The target was bacterial D-ribose pyranase: MTETGILNRDIAAELARMGHTDRLLIADAGLAIPDSTRVIDLSLAENVPTAVDVLKELLKHFSVEGIILSQATLDVSPSREREFKACFPPELPCQVVGHPYFRDELTRQVKFAIRTGDFTANSNIILISAGGPRWYCEKS

The starting design was a 72-residue minibinder: GPPNAGKSLRERIREARERAIARRRRSLQSQIEIAIGELAYIARNSDSPNAAREYAQVAAQLERLREQLAAV

Predicted starting complex, target first:
């Protein structure tokens, strides 16, 4: 069995399919996600796992060039906003959008989503896939 | 591979600045694209036809600026 990398086989497979600028949603327990979006459900119980638990594990194996948050996260759960941002360098682009746009449109524009058991309201984050530091660019 | 042989310190500093500017440009383009998408969404869902037209006009202006930024 594989002892390194993401152990969840479905997540590992989807990460391998991610291209530069593709988007990935980590969602709380209750966010409505359209049927057209691929969802990998990790929820086991209330706050098991949290969205932050999943984010921290993904970032060991996945390069991010920007994040998108809903205004609802900033308004309702500012501690979760801070926890999300603390996972990244302070200069990483963070774009905040209105919750109706996040919920209705951006959830259709992700390659896949991970459902968590997070019961902290609006603990949702979209990650934008980066080309990692190993990529050579003659004119970067 | 990138050639560093024969490059002066001034050339290396200039090239590093150019790379930093290019990264910043791509980041701004992505942020503008998301903002345009949200304005278009708001315009489509507005109850006021006058407000919907104004939001759509701003989205079109931002799209033109995004295209100009890509050309710089």
């Amino acid at each position: 069995m594989t002892e390194t990398g993401i152990l969840n086989r479905d997540i590992a497979a989807e990460l391998a399919r991610m291209g530069h600028t593709d988007r990935l949603l980590i969602a709380d327990a209750g966010l409505a996600i359209p049927d057209s979006t691929r969802v990998i459900d990790l929820s086991l119980a209330e706050n098991v796992p949290t969205a932050v638990d999943v984010l921290k594990e993904l970032l060991k194996h996945f390069s991010v060039e920007g994040i998108i948050l809903s205004q609802a996260t900033l308004d309702v759960s500012p501690s979760r906003e801070r926890e999300f941002k603390a996972c990244f360098p302070p200069e990483l682009p963070c774009q905040v959008v209105g919750h109706p746009y996040f919920r209705d449109e951006l959830t259709r524009q992700v390659k896949f989503a991970i459902r968590t058991g997070d019961f902290t309201a609006n603990s949702n984050i979209i990650l934008i896939s980066a080309g990692g530091p190993r990529w050579y660019c003659e004119k970067s | 591979g990138p050639p560093n042989a024969g490059k002066s310190l001034r050339e290396r500093i200039r090239e590093a600045r150019e790379r930093a500017i290019a990264r910043r440009r791509r980041s701004l383009q992505s942020q503008i694209e998301i903002a345009i998408g949200e304005l278009a969404y708001i315009a489509r869902n507005s109850d006021s036809p006058n407000a919907a037209r104004e939001y759509a006009q701003v989205a079109a202006q931002l799209e033109r600026l995004r295209e100009q930024l890509a050309a710089v």

The site comprised target strand residues, including I68, Q95, V97 and I128, and a helical patch of P100, Y101, D104, E105 and L106. The binder lay against it mainly through its first helix. Nothing was measured in a lab: all structures and outcomes were computed. Each variant was compared with the parent sequence, the best design up to that point.

The first variant was R19Q+Y41V, in the binder's first helix. R19 grazed target S140, while Y41 packed against target P100, Y101, D104 and E105 and hydrogen-bonded to D104. The pair was predicted to leave the binder holding far less tightly, with no reliable placement on the target. Valine probably could not cover the ring's broad footprint, though neither swap was tested alone.

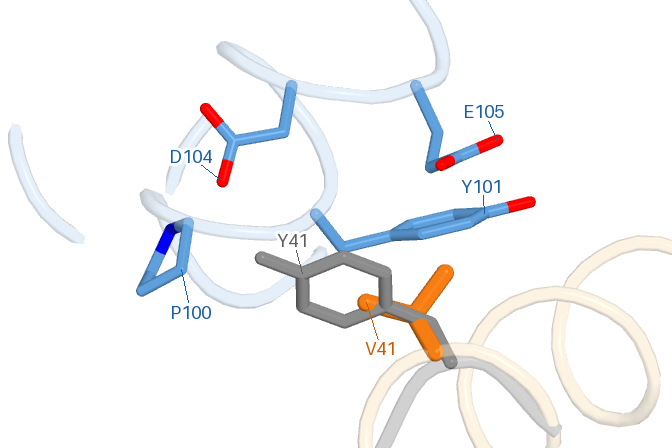
Y41V overlaid on the parent's pose by target P100, Y101, D104 and E105, with the old side chain gray, the new orange and the target blue. Each close-up shows one of several predicted models, with close polar atoms joined by dashes; some don't hold up in repeat predictions, and the text doesn't count them.

In I34L+Q57E, binder I34 had rested on target I68 and Q95, while second-helix Q57 had no lasting contact. Predicted binding held steady, and the parent stayed. Leucine also reached target L106, and binder S30 hydrogen-bonded to Q95, but one aliphatic side chain seemed as good as the other.

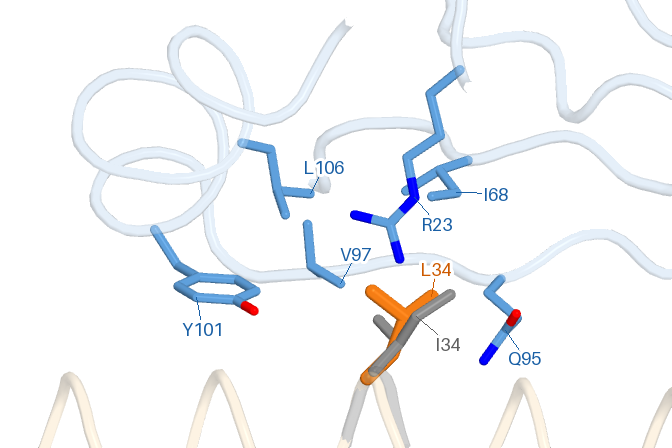
I34L among target I68, Q95 and L106.

S30W+E38Q changed two first-helix residues. S30 only brushed target Q95 and I128; E38 packed on target V97 and Y101 and hydrogen-bonded to the G98 backbone. For this variant, predicted binding improved, and it became the parent sequence. Tryptophan spread over target G66, I68, P93 and I128, while glutamine kept the glutamate's contacts. Covering that largely nonpolar surface plausibly helped, though losing the charge may have contributed.

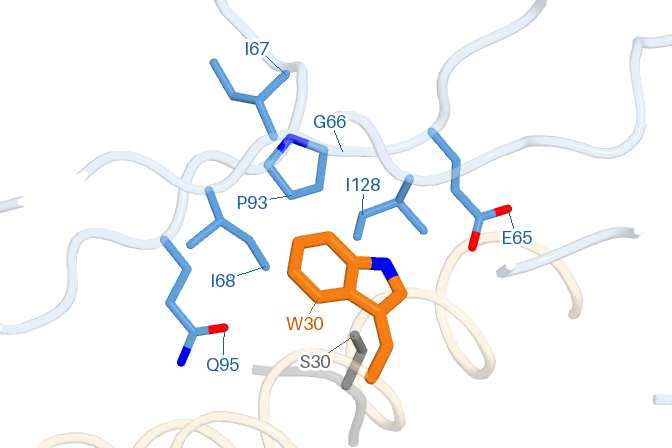
S30W against target G66, I68, P93 and I128.

W30F put a smaller ring on that same surface. With it, the binder was expected to bind less avidly. Phenylalanine kept target I68 and I128 but lost G66 and P93, and binder R26 lost a hydrogen bond to target H20. The larger indole apparently fitted better, and W30 stayed.

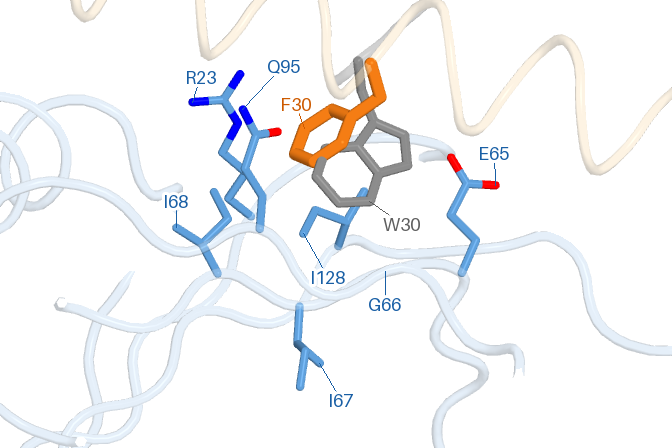
W30F near target G66, I68 and I128.

In Q31I+I34K, binder Q31 had packed on target Q95 with a backbone hydrogen bond, and I34 had lain on I68 and Q95. The prediction marked this a far worse binder, without a dependable pose. Pressing a charge against nonpolar I68 was a plausible cause, but Q31I could share the blame.

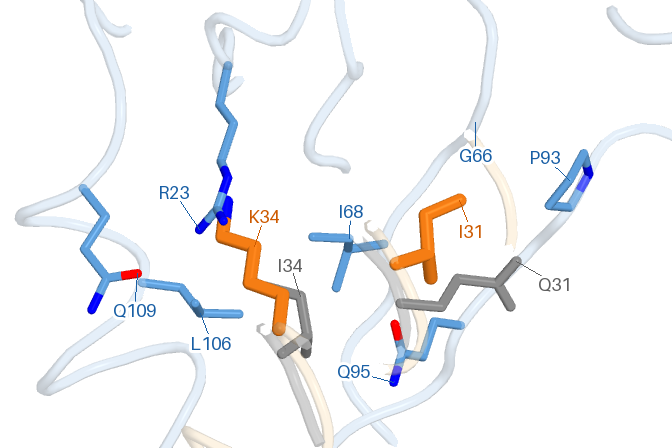
Q31I+I34K overlaid on the parent's pose near target I68 and Q95.

R25A shortened a first-helix residue that had no persistent target contact. Binding was expected to fall. Alanine made no contact either, so the contacts did not explain the loss.

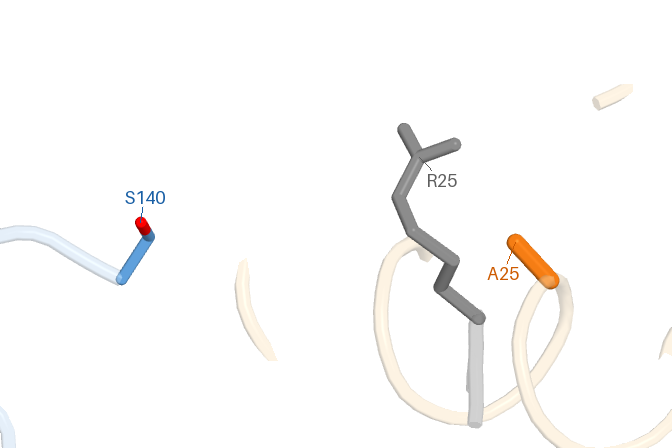
R25A with target S140.

Y41F removed the hydroxyl from the binder ring that lay on the target's helical patch and hydrogen-bonded to D104. The swap was predicted to leave binding about as tight, and the parent stayed. Phenylalanine kept the packing without the hydrogen bond, suggesting that the ring mattered more than its hydroxyl.

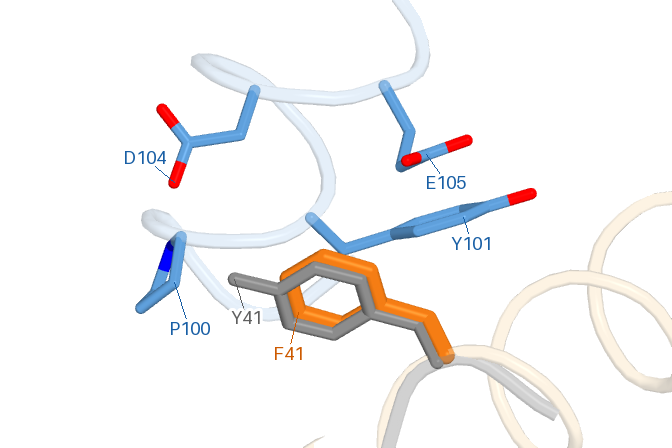
Y41F against target P100, Y101, D104 and E105.

I34L+Q61P altered binder I34, on target I68 and Q95, and second-helix Q61, which skimmed Q95. The modelled result was looser binding. Leucine added target V97, Y101 and L106, proline made no lasting contact, and binder Q31 traded its backbone bond to Q95 for another hydrogen bond. Since I34L had seemed harmless earlier, proline disturbing the helix was the likelier cause.

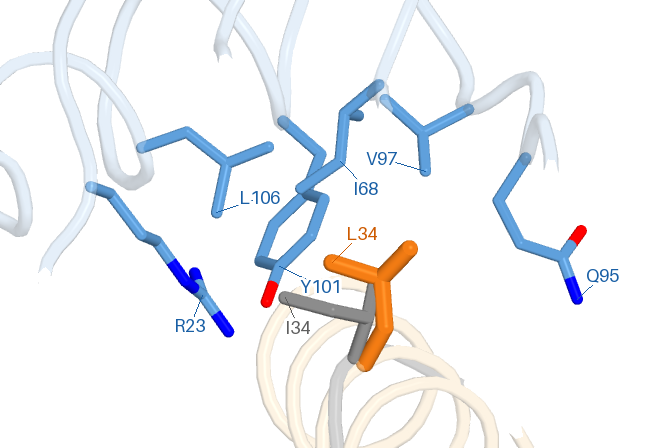
I34L among target I68, Q95, V97, Y101 and L106.

Q31R+S46P changed binder Q31, which had packing and a backbone hydrogen bond with target Q95, and S46, a loop residue without steady contact. Predicted binding improved, and both swaps entered the parent sequence. Arginine added a further hydrogen bond to Q95 and binder S27 met target P93, although the R26 bond to target H20 and W30's packing on I68 disappeared. The new bond or a stiffer loop could each have helped.

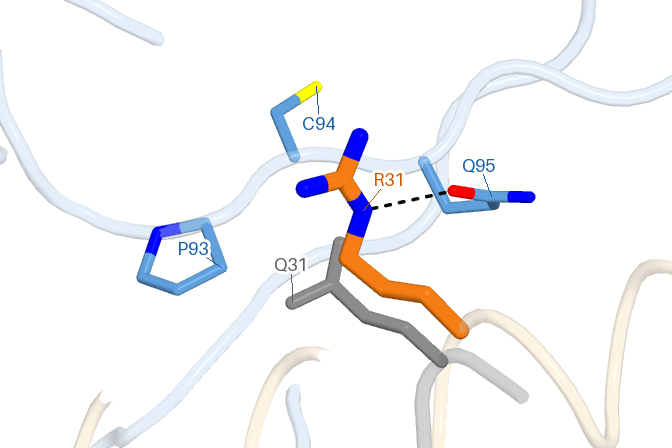
Q31R beside target P93, C94 and Q95.

A35L enlarged a first-helix residue that scarcely reached target Q95. With it, the binder was expected to bind more avidly, and the swap was carried forward. Leucine packed on Q95, probably filling space that alanine had left open. Binder Q61 gained a hydrogen bond to Q95, and I34 a backbone one to target Y101. Meanwhile, R31 and I34 stopped packing on Q95, and Q38 lost its bond to target G98.

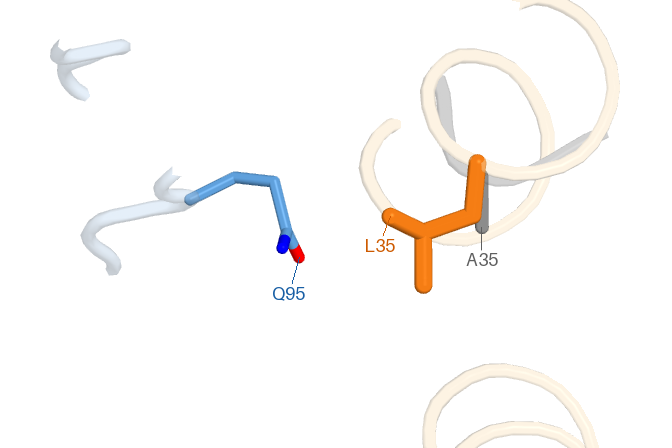
A35L beside target Q95.

R31E+L35M replaced two binder neighbours of target Q95: R31 hydrogen-bonded to it, and L35 packed on it. The variant was predicted to be a far worse binder. Glutamate still bonded to Q95 and binder Q38 regained G98, but methionine only grazed target Q95, V96 and V97. The charge reversal, the looser packing or both may have been responsible.

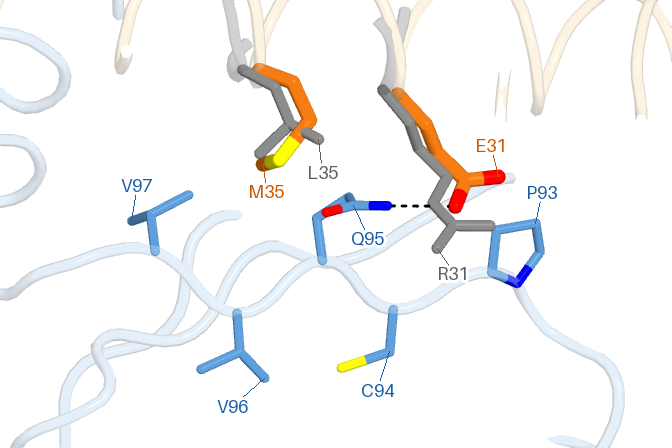
R31E+L35M along target Q95, V96 and V97.

In E18N+R31F, binder E18 had brushed target S140, and R31 had bonded to Q95. Binding was expected to fall sharply. Asparagine settled on S140 and phenylalanine on target P93, C94 and Q95, but the hydrogen bond vanished, and binder W30 lost G66, P93 and Q95. The new ring may have crowded the tryptophan aside.

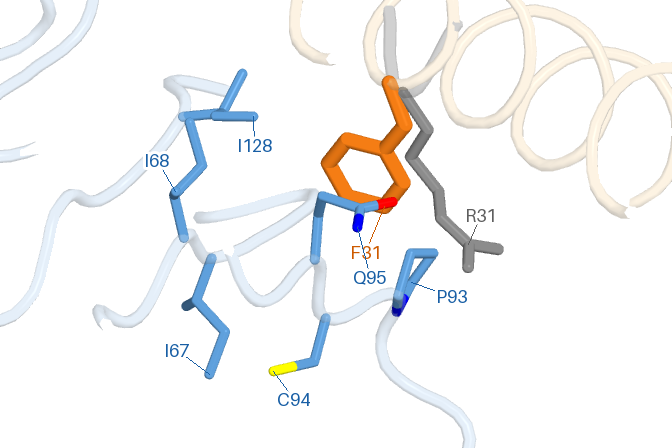
R31F near target P93, C94 and Q95.

Q38L+Y41E changed binder Q38, on target V97 and Y101, and Y41, on the helical patch. The pair was predicted to leave binding far weaker, and no trustworthy pose emerged. Glutamate removed the ring and would have faced acidic target D104 and E105, a likely repulsion, though Q38L may also have hurt.

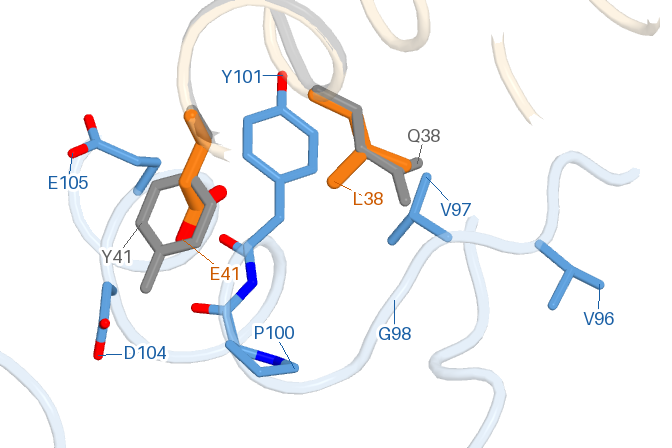
Q38L+Y41E overlaid on the parent's pose by target V97, Y101, D104 and E105.

E18P+E54D involved two marginal binder contacts, first-helix E18 with target S140 and second-helix E54 with target G98. Modelled binding stayed level, and the parent was kept. Proline still skimmed S140, aspartate made no steady contact, and binder R31 packed on Q95 again. Both swapped positions seemed peripheral.

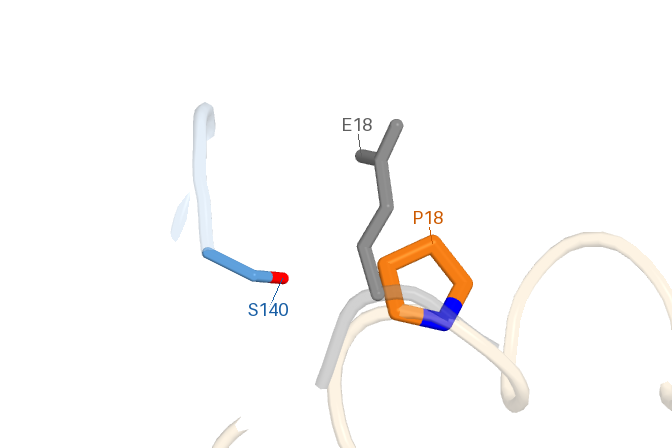
E18P near target S140.

In L35E+Q38L, binder L35 had packed on target Q95, and Q38 on V97 and Y101. For this variant, predicted binding deteriorated greatly. E35 hydrogen-bonded to Q95 while binder Q61 ceased to, and L38 lost V97 but kept Y101, adding a backbone bond there. Binder E33 formed a salt bridge with target R23. The new polar links apparently could not make up for the lost packing.

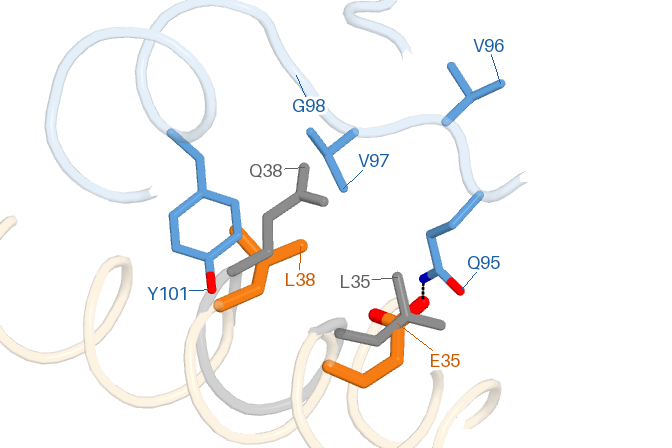
L35E+Q38L beside target Q95, V97 and Y101.

R31K+G37E altered binder R31, bonded to target Q95, and first-helix G37, which just reached target Y101. With these, the binder was expected to bind far less avidly. Lysine lay on target P93 and Q95 without the hydrogen bond, while glutamate paired with target R23 and bonded to Y101. Binder I34 regained packing on Q95 but lost its bond to Y101, Q61 lost Q95, and R26 left target H20. Lysine may have been a poor substitute, or the added bulk at 37 may have shifted the helix.

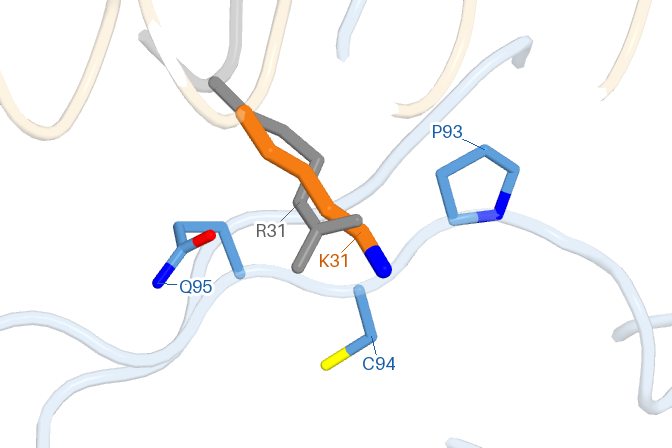
R31K beside target P93, C94 and Q95.

I34L was then tried alone, where the isoleucine packed on target I68 and made a backbone bond to Y101. The prediction marked it a neutral change, and I34 stayed. Leucine kept both and added target Q95 and L106, while binder R31 regained packing on Q95 and Q38 its bond to G98. Either aliphatic shape evidently sufficed.

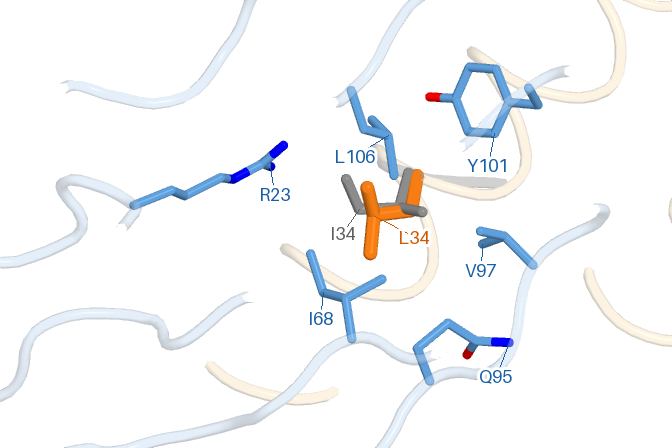
I34L among target I68, Q95, Y101 and L106.

In R44H+L65T, binder R44 had formed a salt bridge with target E105, and second-helix L65 had grazed target Q95. Binding was expected to drop steeply. Neither new residue held a contact, though binder I34 packed on Q95 again. Shorter, mostly neutral histidine probably could not replace the salt bridge, but threonine may also have weakened the second helix.

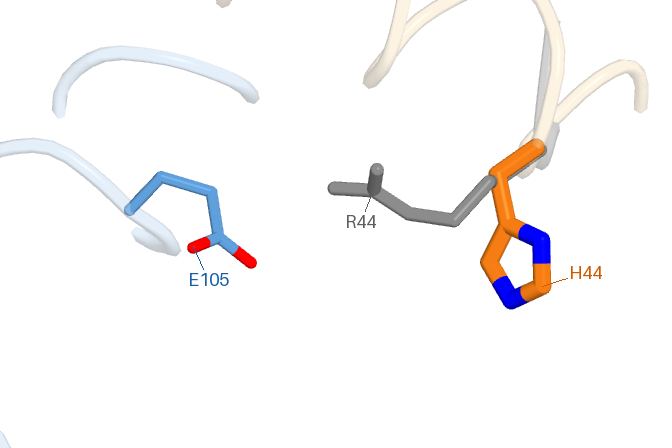
R44H with target E105.

The best design overall carried S30W+Q31R+A35L+E38Q+S46P and was predicted to bind far better than the start, with a confidently modelled interface: GPPNAGKSLRERIREARERAIARRRRSLQWRIEILIGQLAYIARNPDSPNAAREYAQVAAQLERLREQLAAV

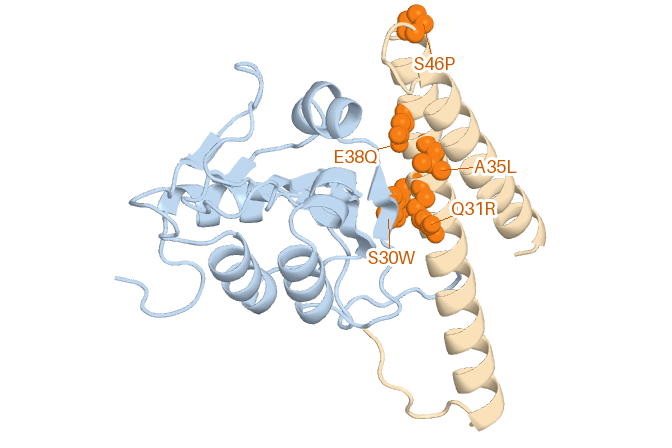
The final complex, with the target pale blue, the binder pale orange and side chains differing from the start as orange spheres.

The predictions favored a binder helix spanning the target's strands and helical patch. On the strand side, they favored tryptophan over phenylalanine at binder 30, against target G66, P93 and I128, and isoleucine or leucine at 34, against I68. Around target Q95, they favored leucine at 35, with arginine at 31 and glutamine at 61 as hydrogen-bond partners. Toward the helical patch, the best design had glutamine at 38 on target V97 and Y101, an aromatic ring at 41 whose hydroxyl was dispensable, and arginine at 44 facing E105.

The predictions disfavored removing R25, despite its lack of contacts. They also argued against charges at 34, 35, 37 or 41, valine at 41, leucine at 38, proline at 61, and replacing R31 or R44, although all that evidence came from paired swaps. Extra contacts alone did not ensure better predicted binding.